Scientist: The target is a type II toxin-antitoxin system RelE/ParE family toxin from Pseudomonadaceae, or possibly one domain of it.

Target sequence: MSKSIRLRPEVEAELEAAIDWYEACAPGLGSDFIRAVEASLASIERNPEYYQIVFDTARRALLRRFPYALIYSIEPDAIVIVACLHTRQNPDRWQQRVE

Starting nanobody, numbered sequentially: QVQLQESGGGLVQAGGSLRLSCAGSGRPLSDYTMAWFRQAPGKEREFVSSIMARLNLEVYRDSVKGRFTIARDNAANAVYLQMNSLKPEDTAVYYCAAREIGKSYEYWGQGTQVTVSS

Here is the predicted structure of the unmutated complex.
């Protein structure tokens, strides 16, 4: 039984900012970022407990090719994406979203 | 450029269900992040739910998660909001809105009234 994937509200803007930034760097690079996100989401959905916990119940999945990570938690009914942030960003920006 | 029209609102008893529809014309809604907002009289307009352009990932305000479901139907060029377990506090005018990646919501429907009686 697969779990649905939901986002915390902040993640929509984080994903869009990264997509927009990479597309401005080079045509098509935003689409490559989208594909990397899709691959990570598929990996998380296939094996939610594969990635190690990095804070409380939150786990971190690094994107291929890009220095970004998806931060997520597993809830009984859903996988909740808590953040999509550059790997060098301060974890305080998302740790308050883990409950 | 894109035009939005909501439908499906009405009067329903607490605990009931409604399905709102947002029909798009002029452009494919798949190009947009689509959202539902609502506004009760005397209150600020508030976010209800969105579905991202491209990735189709869903966001819900906390008070509606588990009760409301957003869905996109590209063949019909429409977005839906399935509202279950309705409460009187869900009474509001519901608006469909669209935005491009990285922009604010520029395109809005006219709104559809949802009234939940106790």
């Amino acid at each position: 039984m697969s779990k649905s994937i939901r986002l915390r509200p902040e993640v929509e803007a984080e994903l869009e900012a990264a997509i927009d930034w990479y597309e401005a760097c080079a045509p098509g690079l935003g689409s490559d970022f989208i594909r990397a996100v899709e691959a990570s989401l598929a990996s998380i959905e296939r094996n939610p407990e594969y990635y190690q916990i990095v804070f409380d119940t939150a786990r971190r999945a690094l994107l291929r090719r890009f220095p970004y990570a998806l931060i997520y938690s597993i809830e009984p009914d859903a996988i909740v994406i808590v953040a999509c942030l550059h790997t060098r960003q301060n974890p305080d920006r998302w740790q308050q979203r883990v409950e | 450029q894109v035009q939005l029209q909501e439908s499906g609102g009405g009067l329903v008893q607490a605990g009931g269900s409604l399905r709102l529809s947002c029909a798009g014309s002029g452009r494919p809604l798949s190009d947009y992040t689509m959202a539902w907002f609502r506004q009760a009289p005397g209150k600020e307009r508030e976010f209800v739910s969105s579905i991202m352009a491209r990735l189709n990932l869903e966001v819900y305000r906390d008070s509606v998660k588990g009760r409301f479901t957003i869905a996109r139907d590209n063949a019909a060029n429409a977005v839906y909001l399935q509202m279950n377990s309705l409460k009187p506090e869900d009474t509001a005018v519901y608006y469909c809105a669209a935005r491009e990646i990285g922009k604010s919501y520029e395109y809005w429907g006219q709104g559809t009234q949802v009234t939940v009686s106790s």

All structures and binding effects here come from computation, not measurement.

The first candidate changes the nanobody's leucine 57 to alanine in CDR2 and arginine 99 to lysine in CDR3. How does it fare?

Colleague: Predicted binding is stronger, making this the current lead. Leu57 touched target Leu7 and Leu41; alanine sits against Ile5 and Leu7. Binder Glu58 adds a backbone hydrogen bond to target Ile5, so the smaller side chain may let the strands pair more closely. Lys99 keeps the salt bridge to target Glu16 but loses the one to Glu12. Neither substitution can be credited separately.

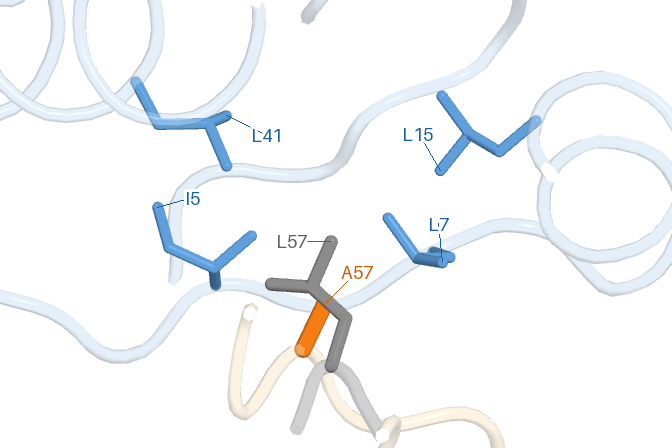
Leucine 57 to alanine near target Ile5, Leu7 and Leu41, with the old side chain gray, the new one orange and target residues blue. In every panel, a dashed line is a polar contact in that particular model; a bond that most other predictions lack is treated as absent in the text.

Scientist: What about methionine 52 to tyrosine in CDR2, with isoleucine 101 to asparagine in CDR3?

Colleague: The calculation strongly disfavors that pair. Tyr52 retains methionine's contacts with target Leu7, Glu12 and Leu15, and adds a hydrogen bond to Glu16. Asn101, however, only grazes target Glu16 and Ile19, where isoleucine packed. Lost nonpolar contact may outweigh the new bond, though either substitution could be responsible.

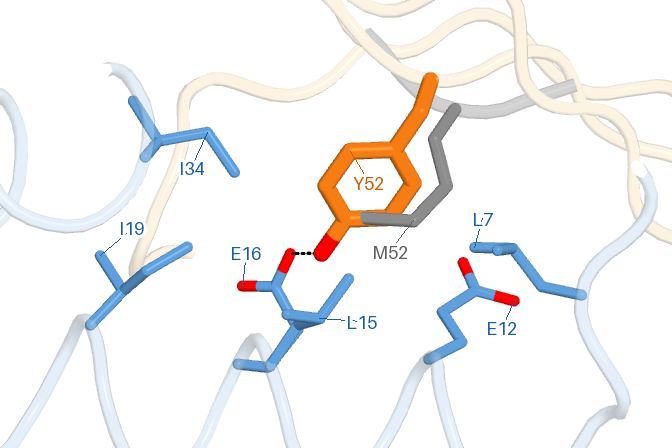
Methionine 52 to tyrosine, with target Leu7, Glu12, Leu15 and Glu16.

Scientist: And arginine 54 to serine with valine 59 to phenylalanine, both in CDR2?

Colleague: Predicted affinity is much lower, and the complex cannot be modelled reliably. In the current lead, Arg54 rests on target Ile34, and Val59 on Leu7 and Pro9. Serine might be too short or phenylalanine too bulky, but there are no dependable new contacts to check.

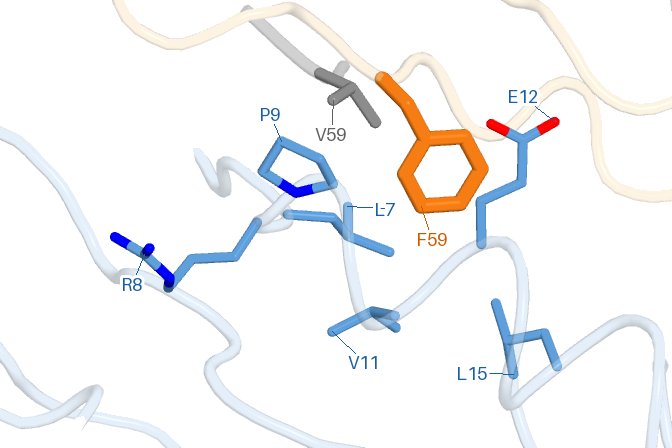
Valine 59 to phenylalanine, with target Leu7 and Pro9.

Scientist: How does isoleucine 101 to tyrosine do alone?

Colleague: It is expected to be a weaker binder. Tyrosine still lies against target Glu16 and Ile19, and adds hydrogen bonds to the backbone of Glu16 and Asp20. Those contacts don't explain the decline; perhaps this helical surface accommodates a compact aliphatic group better than a ring.

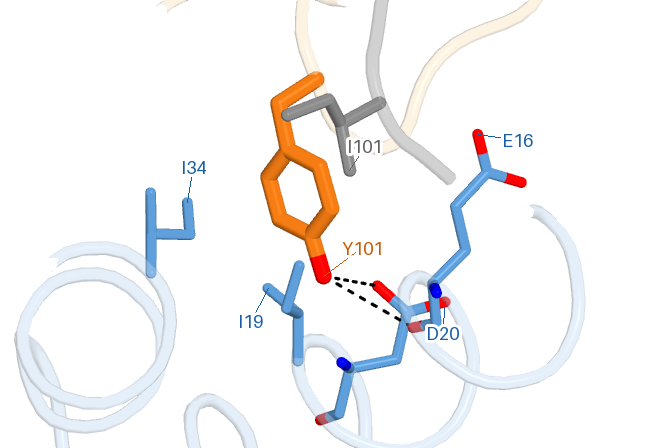
Isoleucine 101 to tyrosine, with target Glu16, Ile19 and Asp20.

Scientist: Suppose we change methionine 52 to asparagine and arginine 54 to asparagine.

Colleague: That candidate is far inferior by the score, with no trustworthy binding arrangement. Met52 had reached target Leu7, Glu12 and Leu15, and Arg54 had covered Ile34. Two short, polar side chains probably serve this largely hydrophobic surface poorly.

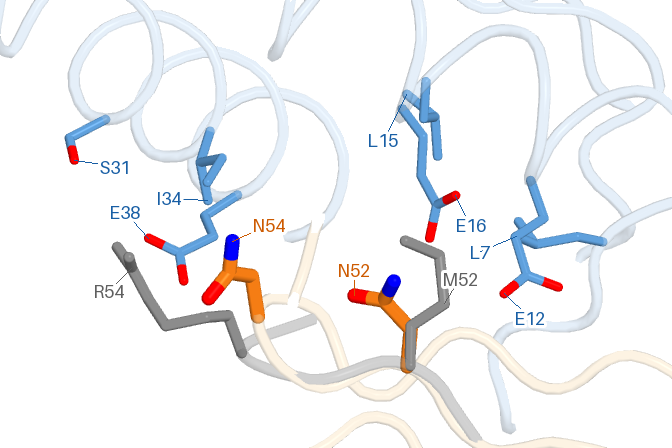
Methionine 52 to asparagine and arginine 54 to asparagine, overlaid on the earlier design's pose near target Leu7, Leu15 and Ile34.

Scientist: What happens when isoleucine 101 to tyrosine comes with glycine 102 to serine?

Colleague: Predicted binding is essentially unchanged, so the current lead stays. Tyr101 keeps isoleucine's contacts with target Glu16 and Ile19 and also reaches Ile34. Where glycine scarcely met the target, Ser102 hydrogen-bonds to Asp20. Since tyrosine alone was disfavored, serine appears to offset its cost, possibly through that bond.

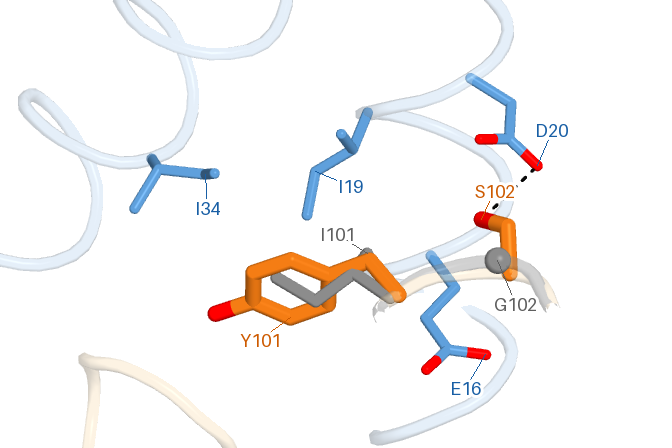
Isoleucine 101 to tyrosine and glycine 102 to serine, with target Glu16, Ile19, Asp20 and Ile34.

Scientist: Back in CDR2, what of leucine 55 to valine and glutamate 58 to isoleucine?

Colleague: Predicted affinity is far lower, and the nanobody's placement becomes uncertain. Leu55 had nestled against target Ile34, Val37 and Glu38, which valine may be too short to do. Glu58 paired with target Ile5 and Leu7 through its backbone. Isoleucine could in principle do likewise, so its part is unclear.

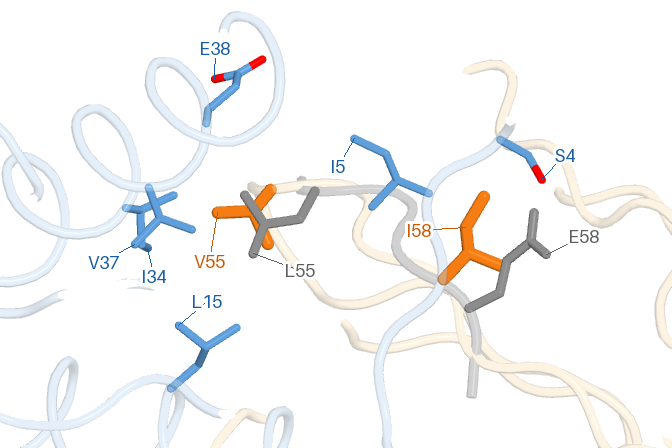
Leucine 55 to valine and glutamate 58 to isoleucine, with target Ile5, Ile34, Val37 and Glu38.

Scientist: Next is asparagine 56 to serine in CDR2, with tyrosine 105 to tryptophan in CDR3.

Colleague: The calculation disfavors it. Either residue at 56 just brushes target Ile5, and Trp105 loses tyrosine's faint contact with target Glu12. Such marginal contacts don't account for the result.

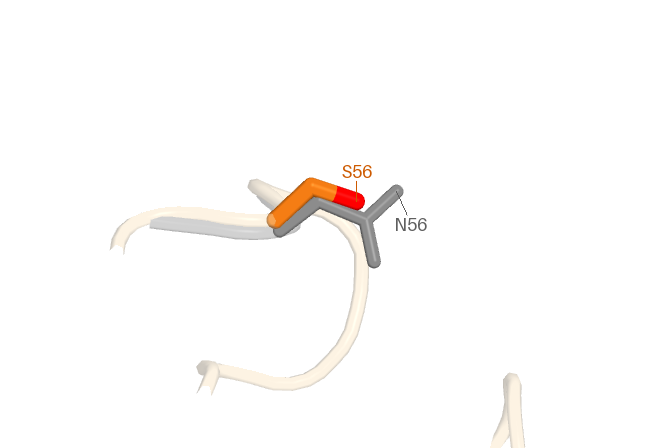
Asparagine 56 to serine, with no target residue close enough to draw.

Scientist: In CDR1, how about threonine 33 to isoleucine?

Colleague: This is expected to be a stronger binder, and it becomes the current lead, keeping Ala57 and Lys99. Threonine hardly reached target Glu12, whereas isoleucine packs against both Glu12 and Glu16. Glutamate has a nonpolar stretch below its charged tip, which a larger hydrophobic neighbor can plausibly cover. The backbone of binder Gly102 also gains a hydrogen bond to target Glu16.

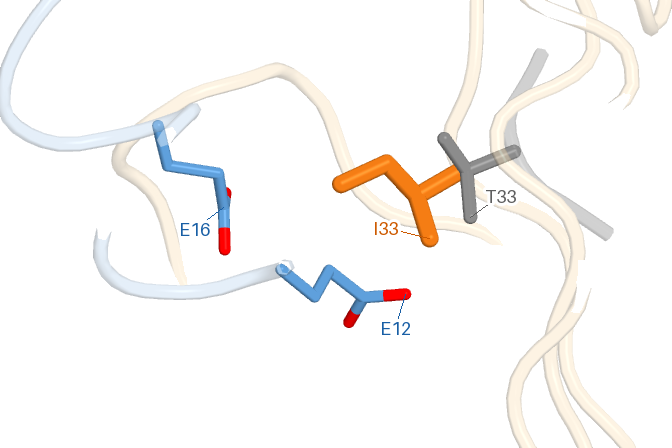
Threonine 33 to isoleucine, with target Glu12 and Glu16.

Scientist: What does arginine 54 to tyrosine do on that background?

Colleague: Predicted binding is weaker. In the current lead, Arg54 lies on target Ile34 and forms a salt bridge with Glu38, despite the like charge of nearby Arg35. Tyrosine preserves only the Ile34 contact. The salt bridge seems worth more than relief from that repulsion, although binder Met52 also loses touch with target Glu12.

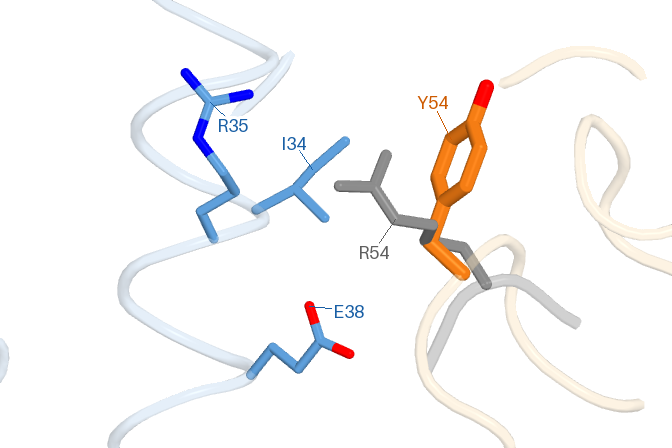
Arginine 54 to tyrosine, with target Ile34, Arg35 and Glu38.

Scientist: And isoleucine 101 to tyrosine, now that Ile33 is present?

Colleague: It is far inferior by the score. The ring keeps contact with target Glu16 and Ile19 and adds Ile34, but binder Ile33 comes away from target Glu12. The bulkier residue may disturb its neighbors' fit, so extra contacts need not help.

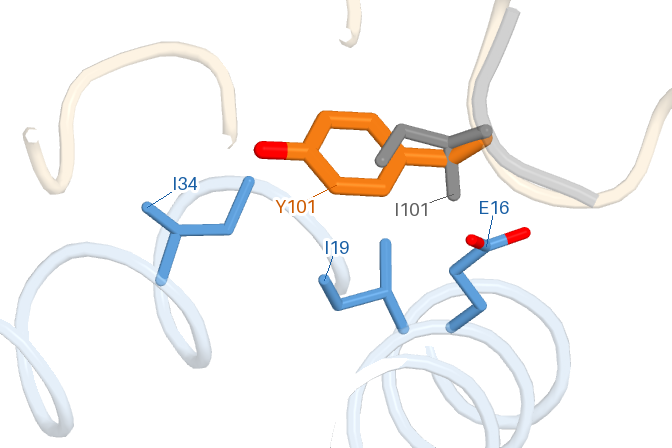
Isoleucine 101 to tyrosine, with target Glu16, Ile19 and Ile34.

Scientist: Consider alanine 53 to valine in CDR2, together with lysine 99 to arginine.

Colleague: The calculation favors this candidate, and both substitutions enter the current lead. Lys99 bridged only to target Glu16; the restored arginine, with its broad charged group, engages Glu12 too. Position 53 has no consistent target contact before or after. The second salt bridge is the visible explanation, but valine could contribute by shaping the loop.

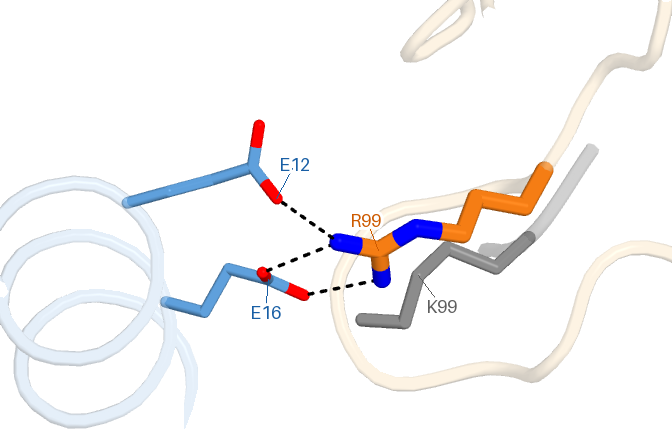
Lysine 99 to arginine, with target Glu12 and Glu16.

Scientist: What if we combine arginine 54 to tyrosine and isoleucine 101 to tyrosine?

Colleague: Expect a much weaker binder. Tyr54 touches target Glu38 but gives up the salt bridge and the Ile34 contact, while Tyr101 trades target Glu16 for Ile34 and keeps Ile19. Binder Ile33 and Met52 lose target Glu16 and Leu15, respectively. A new salt bridge from framework Asp62 to target Arg8 apparently cannot compensate.

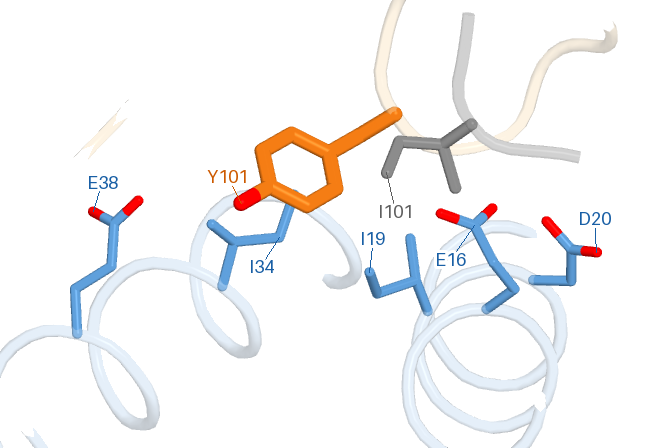
Isoleucine 101 to tyrosine, with target Glu16, Ile19 and Ile34.

Scientist: And arginine 54 to tyrosine with serine 104 to aspartate in CDR3?

Colleague: Predicted affinity is much lower. Tyr54 stays on target Ile34 without the Glu38 salt bridge. Binder Met52 separates from target Leu15, and binder Leu55 from target Leu41, suggesting a looser hydrophobic fit. Neither residue at 104 makes lasting contact, so aspartate's share is unknown.

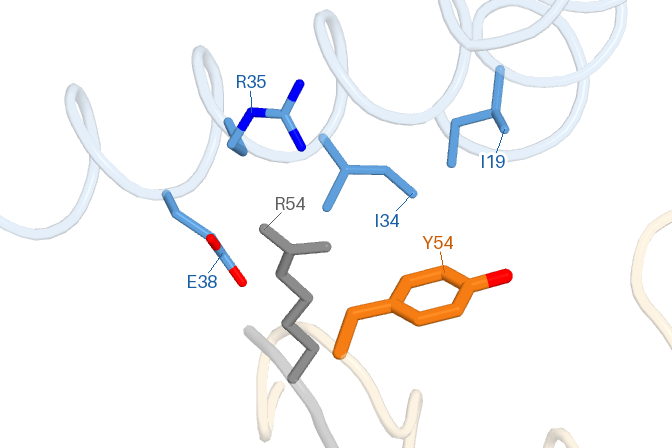
Arginine 54 to tyrosine, with target Ile34, Arg35 and Glu38.

Scientist: How about leucine 55 to glutamate and isoleucine 101 to serine?

Colleague: They are heavily disfavored by the calculation, which finds no convincing arrangement. Leu55 had fitted against target Val37, Glu38 and Leu41, and Ile101 against Glu16 and Ile19. Glutamate would put a negative charge beside hydrophobic residues and another acid, while serine offers little to pack with. Both probably hurt.

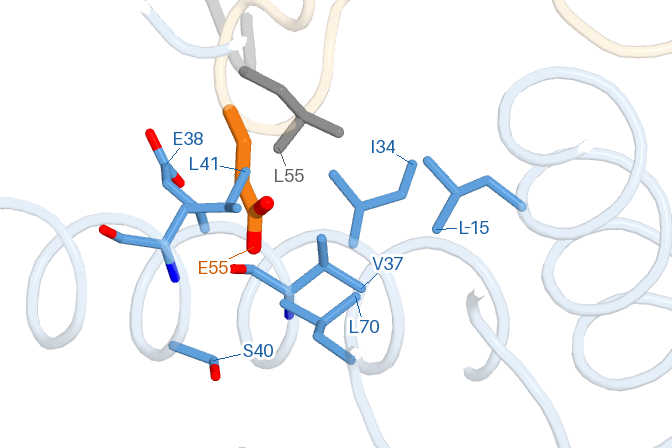
Leucine 55 to glutamate, overlaid on the earlier design's pose near target Val37, Glu38 and Leu41.

Scientist: What comes of methionine 34 to valine in CDR1 and glutamate 106 to aspartate in CDR3?

Colleague: Predicted affinity is about the same, and neither is carried forward. These positions have no persistent target contact in either form, which fits a neutral result.

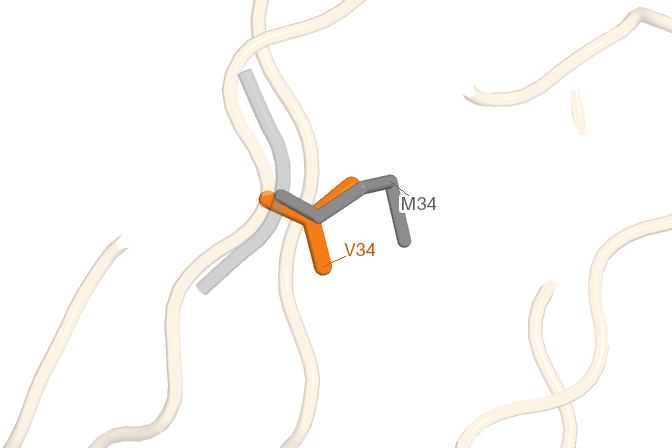
Methionine 34 to valine, with no target residue near enough to show.

Scientist: And serine 50 to threonine, in CDR2?

Colleague: That is inferior by the score. Both hydroxyls hydrogen-bond to target Glu12, but with threonine, binder Met52 no longer rests against that glutamate. The added methyl group may crowd the site.

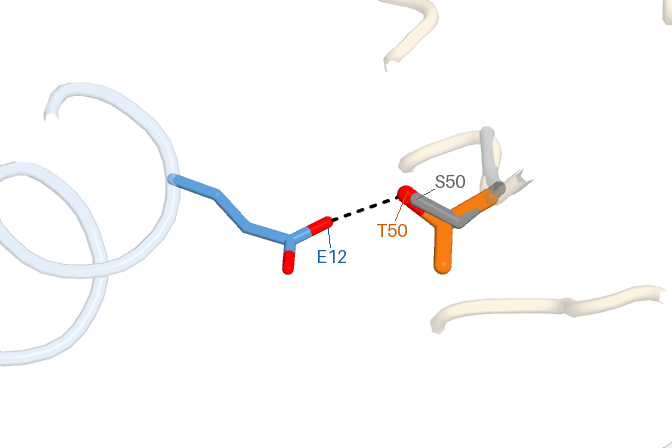
Serine 50 to threonine, with target Glu12.

Scientist: Which design is best overall?

Colleague: The one carrying threonine 33 to isoleucine, alanine 53 to valine and leucine 57 to alanine, with the original Arg99 restored. Its predicted binding is much stronger than the starting nanobody's, and its interface is modelled with confidence.

Final sequence: QVQLQESGGGLVQAGGSLRLSCAGSGRPLSDYIMAWFRQAPGKEREFVSSIMVRLNAEVYRDSVKGRFTIARDNAANAVYLQMNSLKPEDTAVYYCAAREIGKSYEYWGQGTQVTVSS

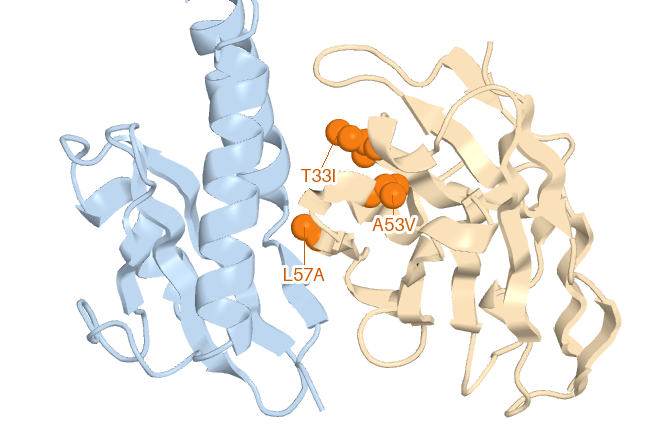
The final complex, with the target pale blue, the binder pale orange and side chains that differ from the start as orange spheres.

Scientist: So what does this target want from a binder?

Colleague: The predictions favor surrounding target Glu12 and Glu16 with complementary chemistry: binder Arg99 for salt bridges, a small Ser50 and the Gly102 backbone for hydrogen bonds, and Ile33 for packing.

They also favor aliphatic side chains over the target's hydrophobic surface, with binder Met52 on Leu15, Leu55 on Val37 and Leu41, and Ile101 on Ile19. Binder Arg54 suits its position by both covering target Ile34 and pairing with Glu38. Along the target's strand, the binder's Glu58 backbone bonds to Ile5 and Leu7, flanked by compact Ala57 and Val59, while framework Tyr60 rests on target Arg6.

The predictions argue against tyrosine at binder position 54, tyrosine at 101 without Ser102, and threonine at 50. Short polar or acidic replacements at 52, 54, 55 and 101 also look unfavorable, though that evidence comes only from paired substitutions.